Changing a nanobody against a MarR family regulator, one design at a time

The target is a MarR family winged helix-turn-helix transcriptional regulator from Actinomycetes, and the binder is a nanobody; residues in both are numbered sequentially along the chains shown.

Target sequence: MTQLHVMRARQLFRDLGLHPGHELLMMYLWDTGPRRQSDLAAAFDTDSASMTRTVQRLERAGFVRRRPDPSDGRATLVETTPAGMALRGQVEKLWADLEDVTTGDMTQDERRVLLHGLERVEDNLAARQRPDPASAD

Starting nanobody sequence: QVQLQESGGGLVQAGGSLRLSCAASGTLSSDSVMGWYRQAPGKEREFVATINTGGNAAYADSVKGRFTISRDNAKNTVYLQMNSLKPEDTAVYYCAVLDFVGRARWYWGQGTQVTVSS

The two are predicted to dock like this:
């Protein structure tokens, strides 16, 4: 997961009026495929009630769906919809376009500077989106 | 700007069939997604089915095997064939389009009532 991908996903989620931070769950699902809701809670170090609310919001928005796990009917699988995969396409499209335009004759040092600058932009945006940063993190 | 025109709702006996249609005005991006959501009285709106331009579809578990979504890209029209209808399928059905021309945005229809009598 690159920082440019995170920045674009955040922009897409902002445009769609979705809760900040939920893009990370979508990006995780893009990489892993379907996952149990309990596994998502563990992966994001959050409680089951918080993960349930996040999944419900994304499902209401049409980007994920829940279904019973065929190997354990008591467990719930979370997976992306075609709409969720379309967001992946938008994030990947930006990265491909950026590579075509910006990385042709760039030196290793120029790439490092660009990536560092994008990381700083992402960090500034993430800090402003945190409603109450916890000291325990 | 996308505007949606829904049709095909109505009253049907349990075990019957209905076909919903929704035409989108304007130009849709090649990666647009069209679909259907529904809201029963006293319940939250829920996902029913979506389909992308390539024909890849997803369905809610409660309708899988009974409902079929399809899409005519030339007409920017999405269809929902609803077979083996149950009283539990009674809801307002909303057409939805996720499009990326300009900004990423969901567009919603006004909804059409589907009522399944026992």
């Amino acid at each position: 997961m690159t920082q440019l991908h995170v920045m674009r996903a955040r922009q897409l989620f902002r445009d769609l009026g979705l809760h900040p931070g939920h893009e990370l769950l979508m990006m995780y699902l893009w990489d892993t495929g379907p996952r149990r809701q309990s596994d998502l809670a563990a992966a994001f170090d959050t409680d089951s009630a918080s993960m349930t609310r996040t999944v419900q919001r994304l499902e209401r928005a049409g980007f994920v769906r829940r279904r019973p796990d065929p190997s354990d009917g008591r467990a719930t699988l979370v997976e992306t919809t075609p709409a969720g995969m379309a967001l992946r396409g938008q994030v990947e499209k930006l990265w491909a376009d950026l590579e075509d335009v910006t990385t042709g004759d760039m030196t290793q040092d120029e790439r490092r500077v660009l990536l560092h600058g994008l990381e700083r932009v992402e960090d500034n945006l993430a800090a402003r989106q945190r409603p109450d940063p916890a000291s325990a993190d | 700007q996308v505007q949606l025109q829904e049709s095909g709702g109505g009253l049907v006996q349990a075990g019957g069939s209905l076909r919903l249609s929704c035409a989108a005005s304007g130009t849709l991006s090649s990666d647009s997604v069209m679909g259907w959501y529904r809201q029963a009285p006293g319940k939250e709106r829920e996902f029913v089915a979506t389909i992308n331009t390539g024909g890849n579809a997803a369905y809610a578990d409660s309708v899988k095997g009974r409902f079929t979504i399809s899409r005519d890209n030339a007409k920017n029209t999405v269809y929902l064939q609803m077979n083996s209808l149950k009283p539990e399928d009674t809801a307002v059905y909303y057409c939805a389009v996720l499009d990326f021309v300009g900004r990423a945005r969901w567009y919603w229809g006004q909804g059409t009532q589907v009522t399944v009598s026992s």

The structures and the outcomes described here are all computed: each effect is a structure prediction model's estimate of the interface, and no experiment has confirmed any of them.

The first design makes one replacement in CDR3 of the nanobody, W106M, in the starting sequence. It comes out ahead in the prediction, so M106 is carried forward into the working design. W106 made a side-chain H-bond to the backbone of the target's A61 and packed on the target's F63 and A83. M106 gives all of that up and only grazes L16, A61 and F63. Elsewhere, the binder's V33 loses its packing on P82, while its L98 gains packing on L16, a helix residue of the target. Perhaps the slimmer, flexible methionine lets the rest of CDR3 settle better, but the direct contacts at 106 do not explain the gain.

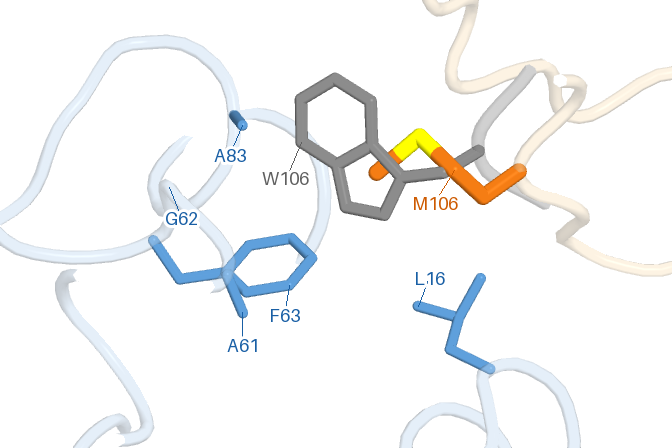
W106M in close-up, with the old side chain in gray, the new one in orange and the target's L16, A61, G62, F63 and A83 in blue. Each close-up shows one of several predicted models, with close polar atoms joined by dashes; some don't hold up in repeat predictions, and the text doesn't count them.

Next comes N56S, a replacement in CDR2. Predicted binding is essentially unchanged, and the working design keeps N56. Asparagine touches the target's P82 only lightly, and so does serine. Both side chains are small and polar, and with so little contact at stake, a near-neutral result is unsurprising.

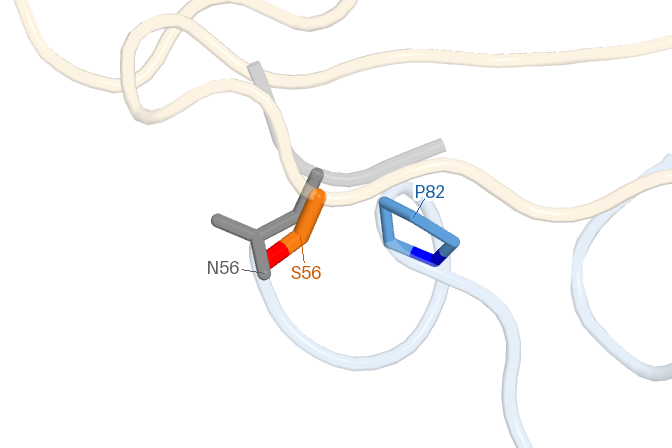
N56S in close-up beside the target's P82.

The next design replaces another CDR2 asparagine, N52D, adding a negative charge. Predicted affinity stays about level, so N52 remains. N52 had a slight contact with P82, and D52 has no steady contact at all. The modelled pose also shifts: the binder's Y37 moves its side-chain H-bond from the backbone of A61 to that of G62, R45 gains a side-chain H-bond to the backbone of R60, and F47 packs on R65, while V33 loses its packing on A83. These gains and losses may roughly cancel.

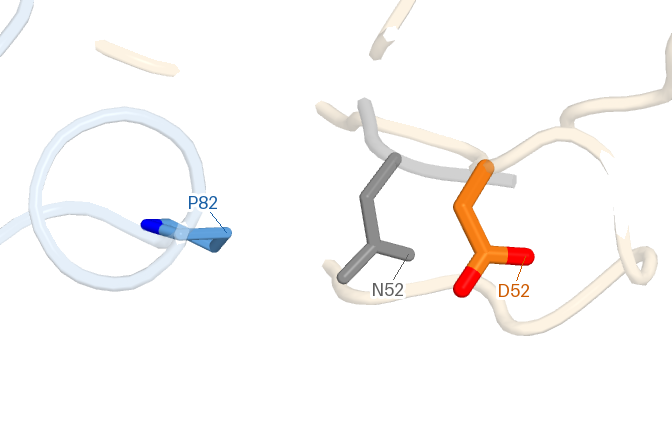
N52D in close-up, with the target's P82.

Y59D changes the end of CDR2, swapping a large aromatic side chain for a small charged one. The modelled interaction gets stronger, and D59 joins M106 in the working design. In the previous pose, Y59 only brushed R65, a positively charged strand residue of the target. D59 forms a salt bridge with R65, and its backbone makes an H-bond to the same residue. Opposite charges attract, so the salt bridge may help, but this design alone cannot separate its effect from that of the backbone H-bond or of simply removing the bulky tyrosine.

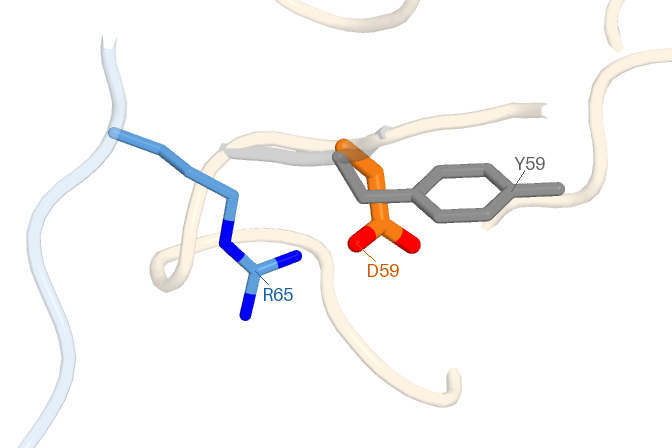
Y59D in close-up beside the target's R65, with the old binder laid onto the new pose.

N56S is now made again, this time with D59 in place. Predicted affinity is again about the same, and N56 stays. Both side chains still touch P82 only lightly, so the new neighbor at 59 has not made this position more demanding.

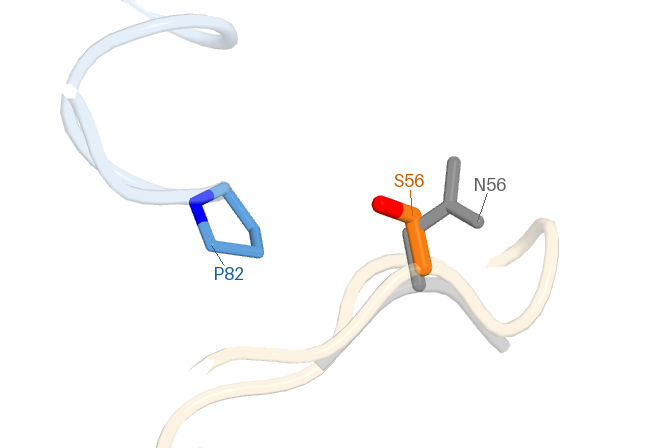
N56S in close-up on the design carrying D59, with the target's P82.

The following design combines three replacements: T50V and N52V in CDR2, and G102T in CDR3. Predicted affinity falls by a large margin, and none of the three is kept. V50 touches P82 and A83 lightly but no longer reaches T81, V52 gains packing on P82, and position 102 has no steady contact before or after. Meanwhile D59 loses both its salt bridge and its backbone H-bond to R65, and L98 loses its packing on L16. Those losses probably outweigh the added greasy contact, though the design does not show which replacement causes them.

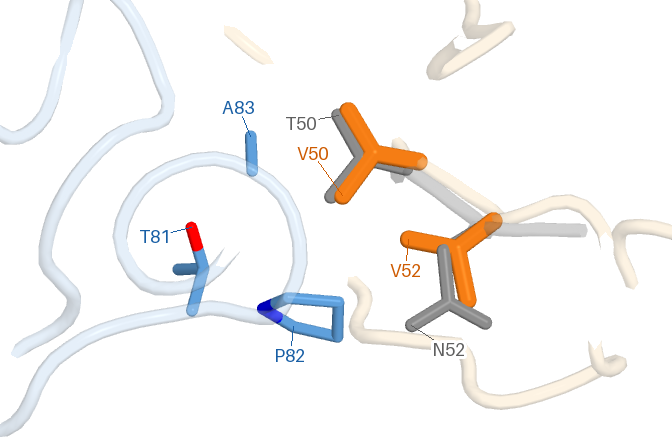
T50V and N52V in close-up, with the target's T81, P82 and A83.

Another triple design takes D31H in CDR1, D59Y in CDR2 and A104V in CDR3 together. It comes out far behind in the prediction, and the working design is left as it was. There, D31 makes an H-bond to the target's Q90, D59 holds R65, and A104 packs on L16. With the replacements, the model no longer places the binder reliably, so there are no new contacts to interpret. D59Y reverses a change that had helped, but the drop cannot be divided among the three.

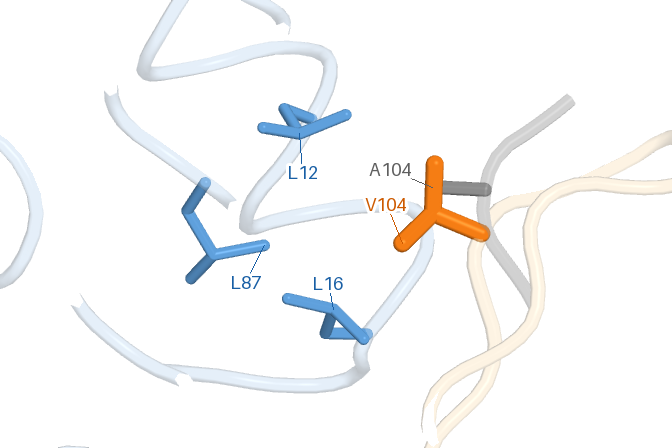
A104V in close-up, with the target's L12, L16 and L87.

N52D returns, now in the presence of D59. This time predicted binding is reduced, and N52 is retained. As before, D52 loses the light touch on P82, the pose shifts, Y37 moves its H-bond from A61 to G62, and V33 lets go of A83. A new feature is that the binder's E44 now lies near the target's E59. Two negative charges repel, which may be part of the cost.

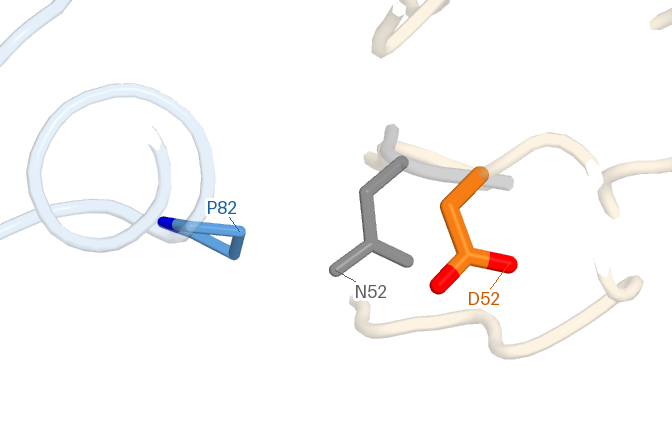
N52D in close-up on the design carrying D59, with the target's P82.

D59N keeps almost the same shape at position 59 but removes the charge. Predicted affinity is about the same, and D59 stays for now. The salt bridge with R65 disappears, while the H-bond from the binder's backbone to R65 remains. That suggests the charge is not essential here, and that a small polar side chain, charged or not, suits the spot.

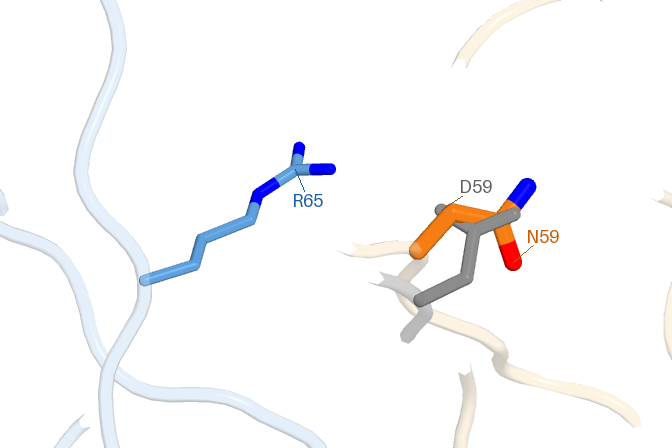
D59N in close-up beside the target's R65.

In CDR3, R103L trades a long, positively charged side chain for a shorter, greasy one. Predicted affinity is lower, so R103 is kept. R103 packed on two acidic target residues, D15 and D123; L103 only skims D15, and A104 next to it loses its packing on L16. Leucine has no charge to offer these aspartates, which is a likely reason for the loss.

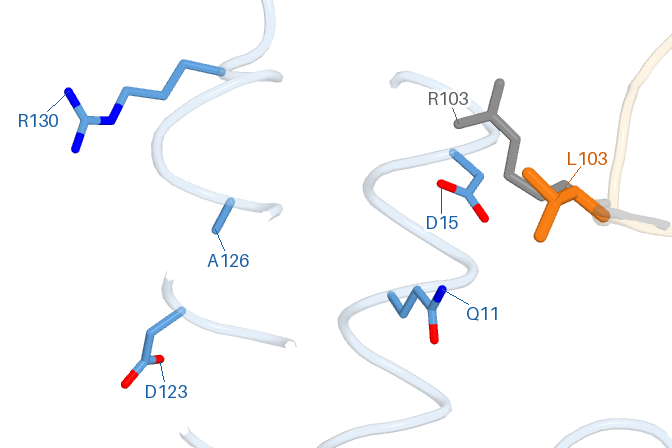
R103L in close-up, with the target's Q11, D15, D123, A126 and R130.

A57E puts a longer, negatively charged side chain in CDR2 in place of a very small one. Predicted binding is unchanged to any meaningful degree, and A57 remains. Both residues have only a faint contact with P82. The added charge finds no steady partner, which may be why it makes so little difference.

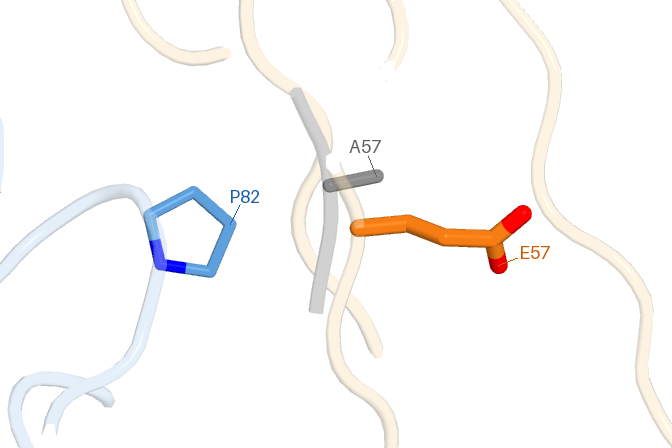
A57E in close-up, with the target's P82.

Three replacements arrive together in the next design: D59Y in CDR2, with G102I and R103F in CDR3. The modelled interaction becomes far weaker, and all three are set aside. The binder's placement is no longer reliable, so what the new side chains do cannot be read. D59Y gives up the small polar residue beside R65, and R103F removes the positive charge near D15 and D123. Either could contribute, as could the bulkier residue at 102, but the design does not separate them.

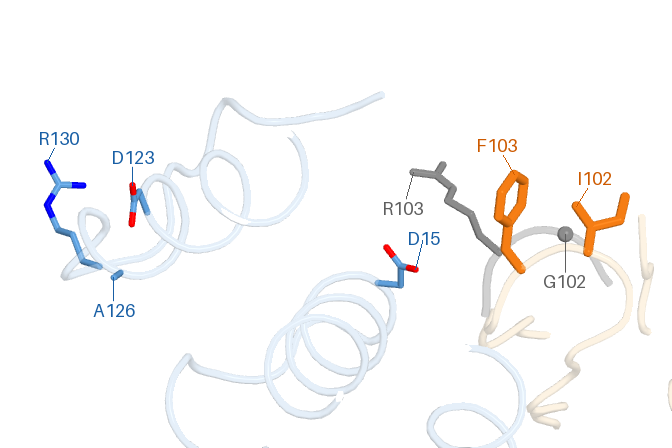
R103F and G102I in close-up, with the target's D15, D123, A126 and R130.

F100M is a single replacement near the middle of CDR3. Predicted affinity drops sharply, and F100 stays. F100 packs on A86, L87 and Q90 along a target helix; M100 keeps A86 and Q90 but loses L87. The effect spreads, since L98 and A104 both lose their packing on L16. Methionine is greasy but not aromatic, and it seems unable to replace the flat, rigid ring at this spot.

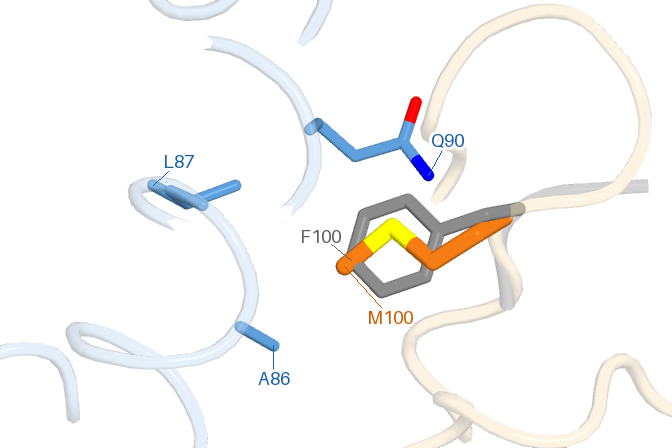
F100M in close-up, with the target's A86, L87 and Q90.

The next design also changes position 100, joining F100L to G102F and A104S, all in CDR3. It falls far behind in the prediction, and the working design does not change. The model gives no dependable placement for this variant. Losing the ring at 100 fits the drop seen with methionine, but G102F and A104S may share the blame.

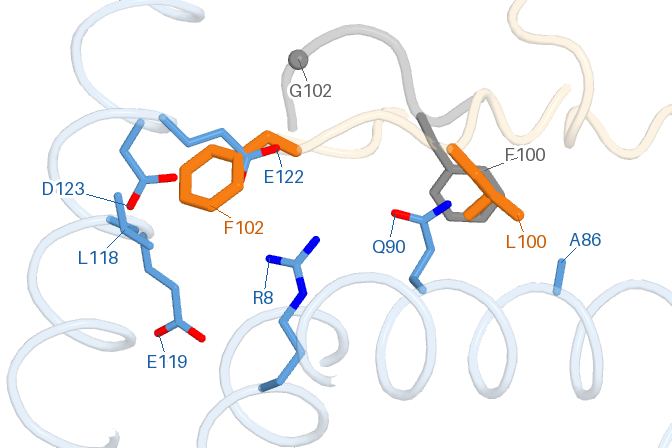
G102F and F100L in close-up, with the variant laid onto the earlier design's pose and the target's R8, A86, Q90, L118, E119, E122 and D123 shown.

Three CDR2 replacements are then combined: T50N, N56S and D59N. Predicted affinity rises, and all three enter the working design. T50 had only light contacts with T81, P82 and A83, whereas the side chain of N50 makes an H-bond to the backbone of G62, in a loop of the target. S56 still barely meets P82, N59 keeps its backbone H-bond to R65 without the salt bridge, and A58 gives up its packing on P82. Since N56S and D59N were each about neutral alone, T50N is the likeliest source of the gain, although it was never tested by itself.

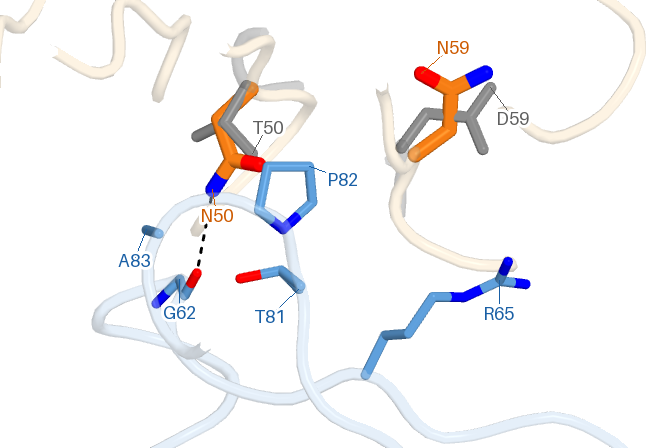
T50N and D59N in close-up, with the target's G62, R65, T81, P82 and A83.

The last design joins I51V and A58W in CDR2 with R105M in CDR3. Predicted affinity is much lower, and none of them is adopted. W58 packs on R65, E79, T81 and P82, where A58 packed only on T81, and N50 gains packing on P82. V51 loses a light touch on P82, and M105 meets L16 as lightly as R105 did. The listed contacts therefore do not explain the fall; a bulky tryptophan may strain the fit, but the other two replacements cannot be ruled out.

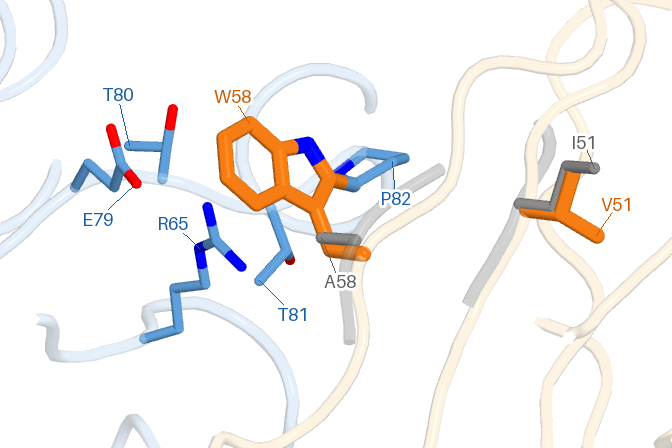
A58W and I51V in close-up, with the target's R65, E79, T80, T81 and P82.

The best design overall is therefore the one carrying T50N, N56S, Y59N and W106M, with a predicted affinity far above that of the starting nanobody.

Final nanobody sequence: QVQLQESGGGLVQAGGSLRLSCAASGTLSSDSVMGWYRQAPGKEREFVANINTGGSAANADSVKGRFTISRDNAKNTVYLQMNSLKPEDTAVYYCAVLDFVGRARMYWGQGTQVTVSS

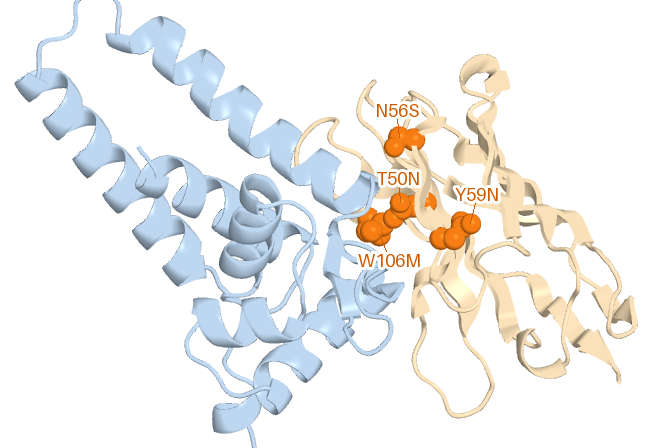
The whole final complex, with the target in pale blue, the binder in pale orange and the side chains that differ from the start as orange spheres.

What this target wants, as far as the predictions go, is first an aromatic residue at binder position 100, packed on A86, L87 and Q90. Methionine there is heavily penalized on its own, and leucine fares badly in a combination. Around it, L98 packs on L16 and A83, and A104 on L16. These argue for a greasy residue at 98, never varied here, and a small one at 104, where valine and serine appeared only in failing combinations.

In CDR2, the predictions favor small polar side chains at 50 and 59: asparagine at 50 to reach the backbone of G62, probably the source of the last gain, and asparagine or aspartate rather than tyrosine at 59, beside R65. Position 52 is better left as asparagine, since aspartate ranges from neutral to harmful and valine appeared only in a poor combination. Positions 56 and 57 tolerate change but offer little. At 58, alanine is the safer choice, with the doubt that tryptophan was never tested alone.

Charge matters at the edges. The binder's E44 and D61 form salt bridges with the target's R60 and R65, and D31 makes an H-bond to Q90; these are sensible to keep, though E44 and D61 were never varied and D31 only in a combination. At 103, arginine is favored over leucine near the acidic D15 and D123, although it has no lasting contact in the final model. At 106, methionine is preferred to tryptophan despite touching less. The general caution is to avoid adding bulk or grease merely to gain contact: in these predictions, more contact at one residue often comes with a weaker interface overall.